# Substitutions in a nanobody against an EthD domain-containing protein

The target was an EthD domain-containing protein from Aspergillaceae.

Target sequence: MPFKLLLFVSRLPHISPEAFKSQYEEHITLVKRLAGDTFPLLHKRTYLARTTVDIPPEGATSRNANTPATVLMGQQSDYDYDVIAEITFADQEGFAAFRQKVSAPDAPEAAAELHAHEAKFMDAEKFGIVVVGDVLETKR

Starting nanobody sequence: EVQLVESGGGLVQAGESLRLSCAASGSIRSFFEIGWYRQPPGKQREGVAAIGLWGYATYAESVKGRFAISKANAKNTVYLQMNSLRPEDTAVYYCKVVKGTEEYWGQGTQVTVSS

Backbone model:
């Protein structure tokens, strides 16, 4: 059975949404190089649409005071993350092999390189990761 | 700056268990890596166990099935449960965290396993 994850990633407060996207896309290239054959079958990034404004909308967080999401229903604070990444492995064993390839203690140099890059753009305080259950689709 | 203090080391006989603790001076929720390293007598420091951003623990092959790393975010504390100890597990055990680009290390706690 496929093993899927959703990652909720927020940018560091002092960088722009554009700089974050550039850094995260570069980061995926780095992950792919370091993981080699253990890289996930799919790594899909879905970025929230944001605009630049002079006056913060009601409910805006300090990070996104001048870069609100385009919220059609809900509150600005509900959409403080910048990207949702959907990651698919063939199974849990594939995910375990990936972790061994890019994590301490087995891969300390790869882990250090990844951490150094993550520190440039990613807010670890706001990082979320969750296992996906069923994926069901209806098409027209 | 993060300060780390290890405790729980000591002298035990082979086959016994120990639980190491590492108290952090700040929140451990957002570290890129939190883990345990050890330095055996006359050898270089080596990794034992870690928890990264992926949320699952990873272990050195020599300790798999015997050691378990865990963390208590509310207490800002990391643990290493060490079971079925062997003389080759004798080492100074260090707690390590990675926050941003910085590594922080504890002063270490001695574990000695006698035959």
């Amino acid at each position: 059975m496929p093993f899927k994850l959703l990652l909720f990633v927020s940018r560091l407060p002092h960088i722009s949404p554009e700089a974050f996207k550039s850094q995260y896309e570069e980061h995926i290239t780095l992950v792919k190089r370091l993981a080699g054959d253990t890289f996930p079958l799919l790594h899909k990034r879905t970025y929230l649409a944001r605009t630049t404004v002079d006056i913060p909308p009601e409910g805006a967080t300090s990070r996104n005071a001048n870069t609100p999401a385009t919220v059609l229903m809900g509150q600005q604070s509900d959409y403080d993350y910048d990207v949702i990444a959907e990651i698919t492995f063939a199974d849990q064993e594939g995910f375990a092999a990936f972790r061994q390839k890019v994590s301490a203690p087995d891969a300390p140099e790869a882990a250090a390189e990844l951490h150094a890059h993550e520190a440039k753009f990613m807010d670890a305080e706001k990082f979320g990761i969750v296992v996906v259950g069923d994926v069901l689709e209806t098409k027209r | 700056e993060v300060q780390l203090v290890e405790s729980g080391g000591g002298l035990v006989q082979a086959g016994e268990s120990l639980r190491l603790s590492c108290a952090a001076s700040g929140s451990i929720r957002s570290f890129f890596e939190i883990g345990w390293y050890r330095q055996p007598p006359g050898k270089q420091r080596e990794g034992v166990a870690a928890i990264g951003l992926w949320g699952y623990a990873t272990y050195a092959e020599s300790v798999k099935g015997r050691f378990a790393i865990s963390k208590a975010n509310a207490k800002n504390t990391v643990y290493l449960q060490m079971n079925s100890l062997r003389p080759e597990d004798t080492a100074v055990y260090y707690c390590k965290v990675v926050k941003g680009t910085e590594e922080y290390w504890g002063q270490g706690t001695q574990v000695t396993v006698s035959s």

All structures, and each change's effect on binding, were computed rather than measured.

## Mutant 1: S30F

For the S30F variant, the predicted verdict was an impaired binder. In CDR1, S30 had rested against target A124 and E125 and hydrogen-bonded to E125. Phenylalanine kept both neighbours but had no hydroxyl for that bond, and binder R29 also lost its hydrogen bond to the E125 backbone. These polar losses probably explained the result.

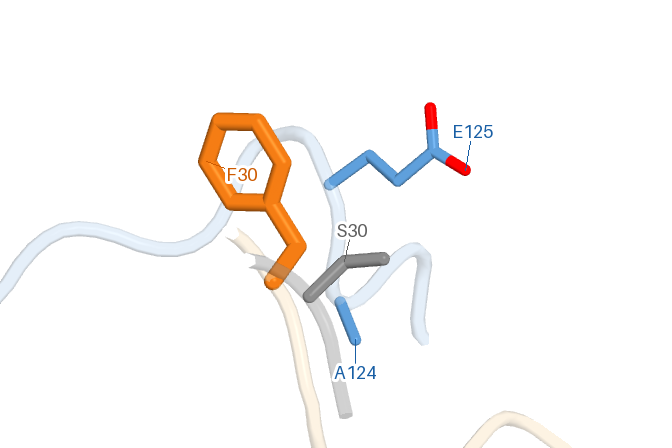
S30F beside target A124 and E125, with the old side chain gray, the new one orange and target residues blue. In every panel, a dashed line is a polar contact in that particular model; the discussion ignores those that don't recur across predictions.

## Mutant 2: E33F

Per the model, E33F probably lowered affinity for the target. E33, in CDR1, had only grazed target A104, A111 and H115, and phenylalanine found no stable contact. Binder T58 and A60 gained contacts, but R29 lost its hydrogen bond, A50 left target A104, and W54 left target R99. The bulky ring may have shifted how the nanobody sat.

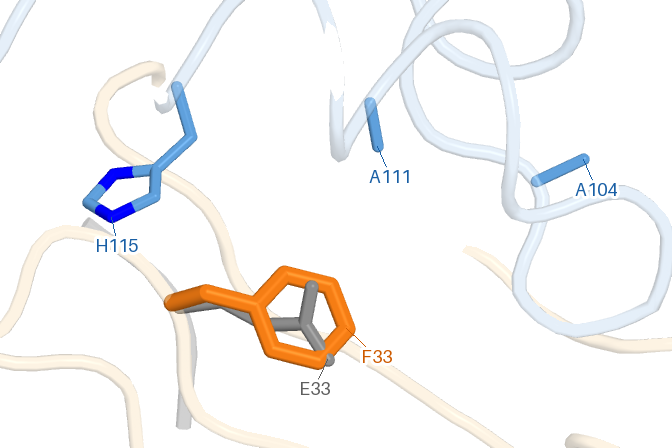
E33F with target A104, A111 and H115.

## Mutant 3: A57P

With A57P applied, binding was expected to strengthen, and this mutant replaced the starting design as the incumbent. Alanine and proline at this CDR2 position both merely brushed target R99, so contacts did not explain the gain. Proline restricts the backbone and may have steadied the loop.

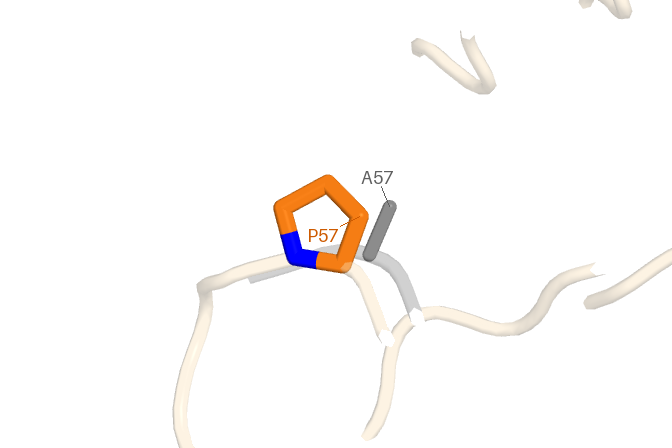
A57P, with no target residue near enough to draw.

## Mutant 4: S27Y

S27Y probably left the nanobody binding just as tightly, according to the prediction. Neither serine nor tyrosine made lasting contact with the target from this CDR1 position. Binder E33 gained packing and a hydrogen bond with target H115, but without a net benefit, and the substitution was not kept.

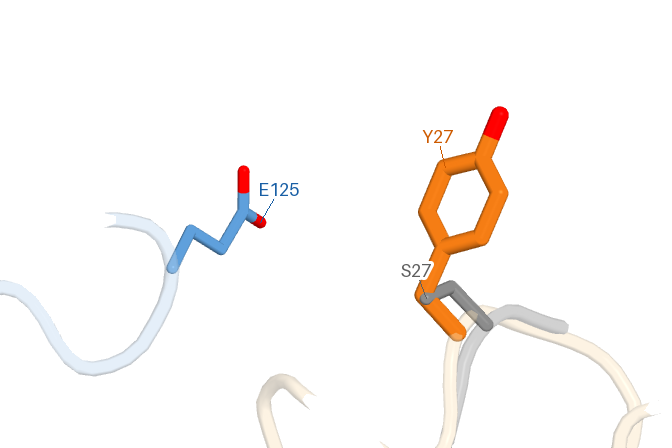
S27Y with target E125.

## Mutant 5: S30R

In the presence of S30R, modelled binding appeared diminished. Arginine might seem a natural partner for acidic target E125, but although it still lay against that residue, it replaced serine's hydrogen bond with one to the E125 backbone. Together with S30F, this suggested that the position suited a small polar side chain.

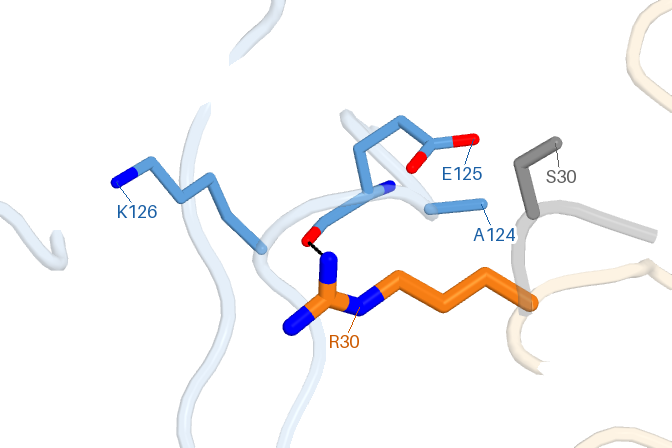
S30R with target A124, E125 and K126.

## Mutant 6: E33L+A50S+P57Q

The binder bearing E33L+A50S+P57Q was predicted to engage the target far less tightly than the incumbent did. Beforehand, A50 in CDR2 had leaned on target A104, while binder E33 and P57 made only glancing contacts. The mutant could not be placed reliably on the target, so its new contacts were unknown and no single substitution could be blamed.

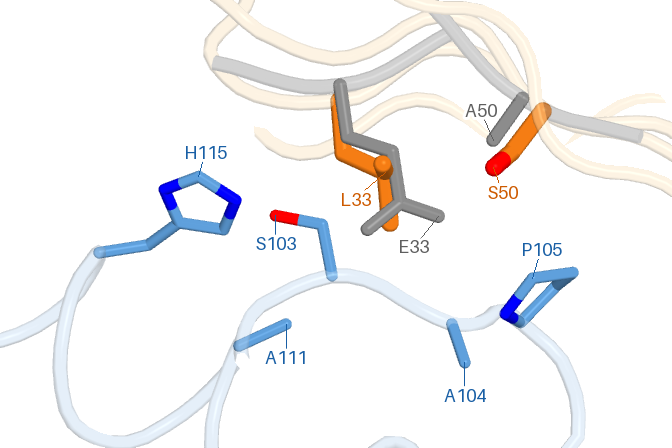
A50S and E33L with target S103, A104, P105, A111 and H115.

## Mutant 7: E33L+P57I+G100R

The computed verdict on E33L+P57I+G100R was a severely impaired binder. G100, in CDR3, had skimmed target H115 and A119, and arginine added bulk and charge there. Again, no trustworthy arrangement of the complex emerged. This mutant and the previous one both introduced E33L and removed the binder's P57, making those changes suspects without separating their effects.

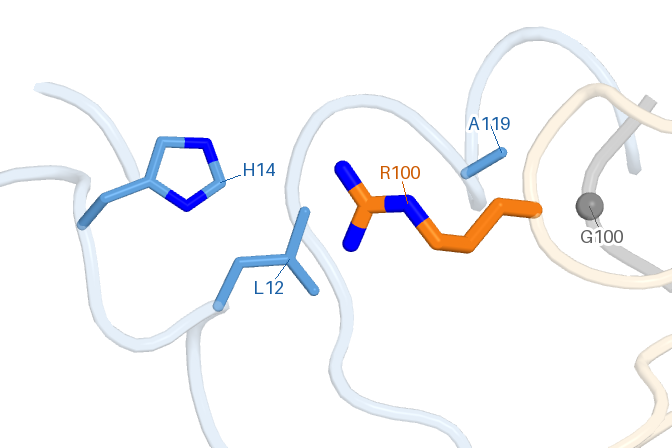
G100R with target L12, H14 and A119.

## Mutant 8: Y56L

The model indicated that Y56L probably boosted affinity, and it joined A57P in the incumbent. Like tyrosine, leucine at this CDR2 position lay against target F95 and R99. Elsewhere, binder E33 gained packing and a hydrogen bond with target H115, and binder T58 reached target S103. The smaller side chain may have preserved nonpolar contact while letting the surrounding surfaces settle together.

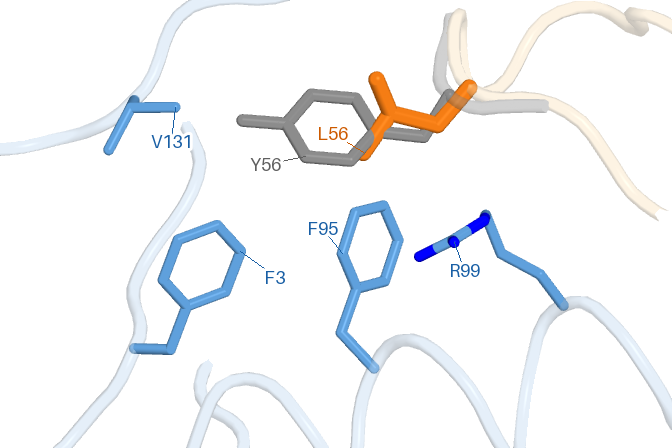
Y56L with target F3, F95, R99 and V131.

## Mutant 9: F32L

When F32L was applied, binding was expected to persist about unchanged. F32, in CDR1, had nestled among target H115, E118, A119 and A124, whereas leucine retained only H115. An aromatic ring was therefore apparently dispensable here. With nothing gained, the incumbent kept its phenylalanine.

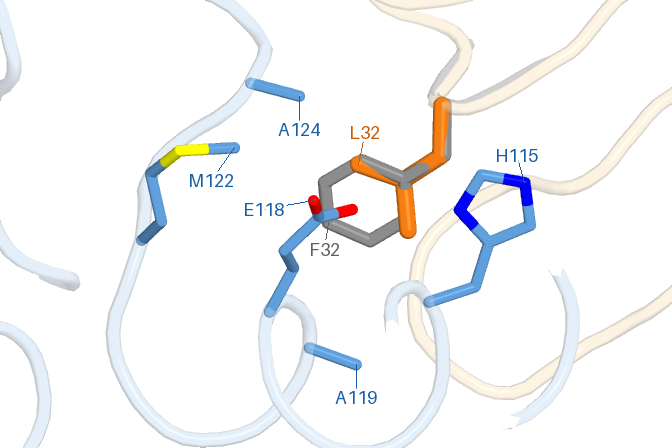
F32L with target H115, E118, A119, M122 and A124.

## Mutant 10: F32D

By the prediction, F32D probably left the nanobody binding far less tightly. Aspartate also retained only target H115, but it put a negative charge close to target E118. Binder T58 traded partners, E33 stopped packing against target H115, and L53 left target M122. Since leucine had tolerated a similarly reduced footprint, charge repulsion and the cost of stripping water from a carboxylate were likely causes.

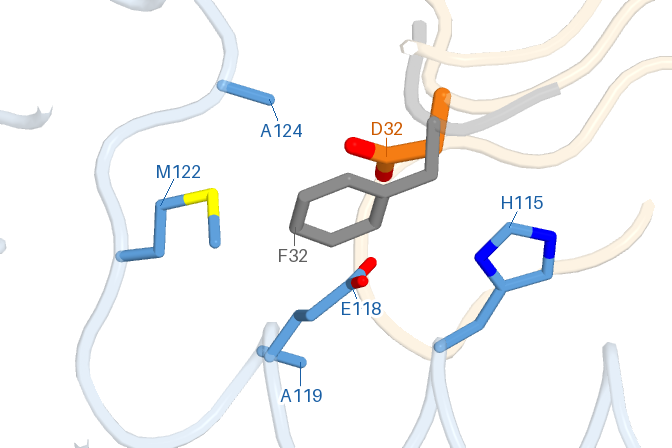
F32D with target H115, E118, A119, M122 and A124.

## Mutant 11: L56I

With L56I present, computed binding appeared diminished. Isoleucine still met target F95 and R99, but binder T58 no longer rested on target S103, and the backbone of binder Y59 lost a hydrogen bond to target Q100. Isoleucine branches closer to the backbone than leucine, which may have displaced the adjoining stretch of CDR2.

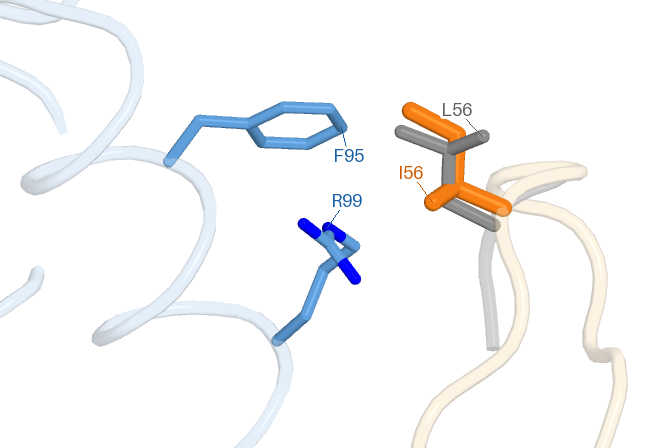
L56I with target F95 and R99.

## Mutant 12: F32Y

The binder bearing F32Y was predicted to engage the target about as tightly as the incumbent did, and was not adopted. Tyrosine stayed against target H115 and exchanged phenylalanine's other contacts for a hydrogen bond to target E118. CDR2 picked up target A96, A124 and F127 but released M122, while binder E33 lost its hold on target H115. The gains and losses seemed to cancel.

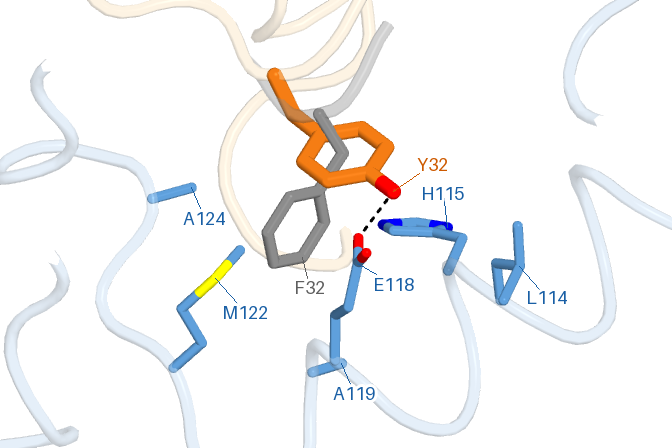
F32Y with target L114, H115, E118, A119, M122 and A124.

## Mutant 13: I28L+F32L+T58V

For I28L+F32L+T58V, the predicted verdict was an improved binder, and all three substitutions entered the incumbent. In CDR1, position 28 had no persistent target contact before or after, while L32 kept target H115, E118 and A124 but not A119. In CDR2, V58 gave up threonine's hydrogen bond to the target S103 backbone, stayed against target R99 and S103, and added P105. Binder R29 also gained a hydrogen bond to the backbone of target F127.

Valine resembles threonine in shape but is nonpolar, which may have suited the proline ring. Although F32L alone had been neutral, neither of the other substitutions was isolated, so the credit belonged to the combination.

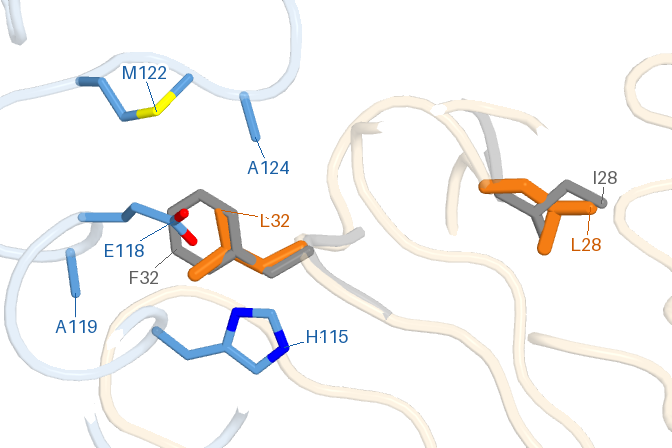
F32L and I28L with target H115, E118, A119, M122 and A124.

## Mutant 14: E33L

According to the model, E33L probably lowered affinity. Leucine still touched target H115 but could not reproduce glutamate's hydrogen bond to it, and binder R29 lost its bond to target F127. E33F had also fared poorly, even before the H115 bond appeared, so the position seemed to favor glutamate over hydrophobic residues for reasons that might extend beyond that bond.

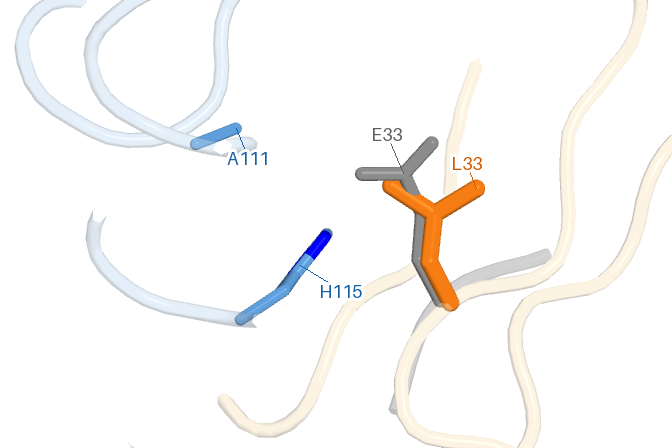
E33L with target A111 and H115.

## Mutant 15: L32N

In the presence of L32N, predicted binding appeared diminished. Leucine had lain against target H115, E118 and A124, whereas asparagine scarcely reached A124. Despite some new CDR2 contacts, binder R29 lost its bond to target F127, L53 left target M122, and V98 left target H115. Asparagine is close to leucine in size and uncharged, which suggested that this site needed nonpolar surface as well as freedom from repulsion.

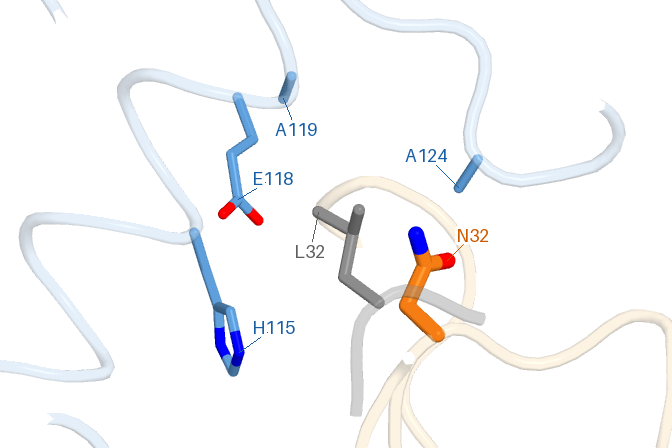
L32N with target H115, E118, A119 and A124.

## The final design: I28L+F32L+Y56L+A57P+T58V

The best design was mutant 13, which carried forward A57P and Y56L. It was predicted to bind far better than the starting nanobody, and its interface was modelled with confidence.

Final sequence: EVQLVESGGGLVQAGESLRLSCAASGSLRSFLEIGWYRQPPGKQREGVAAIGLWGLPVYAESVKGRFAISKANAKNTVYLQMNSLRPEDTAVYYCKVVKGTEEYWGQGTQVTVSS

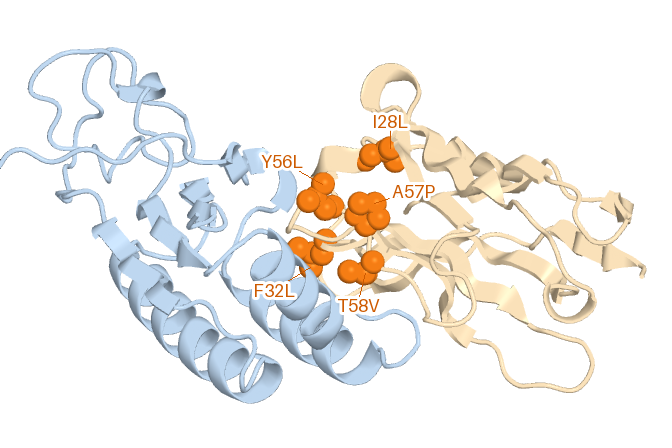
The final complex, with the target pale blue, the binder pale orange and side chains that differ from the start as orange spheres.

## What this target wanted from a binder

The predictions favored a hydrophobic CDR2. Binder W54 lay against target L5, L7, I87, F95, F98, R99 and I129, while L53 met target M122 and F127, although neither binder position was varied. Leucine was preferred to tyrosine or isoleucine at binder position 56, proline helped at 57, and valine at 58 belonged to the best combination. Just beyond, the backbones of binder Y59 and E61 hydrogen-bonded to target Q100 and D106, respectively.

Around target H115, which V98 of CDR3 also touched, the predictions favored leucine or an aromatic residue at binder position 32 and glutamate at 33. They also favored keeping serine at 30, beside the R29 that bonded to the target backbone. They disfavored large side chains at 30, hydrophobic ones at 33, and small polar ones at 32, above all a negative charge next to target E118.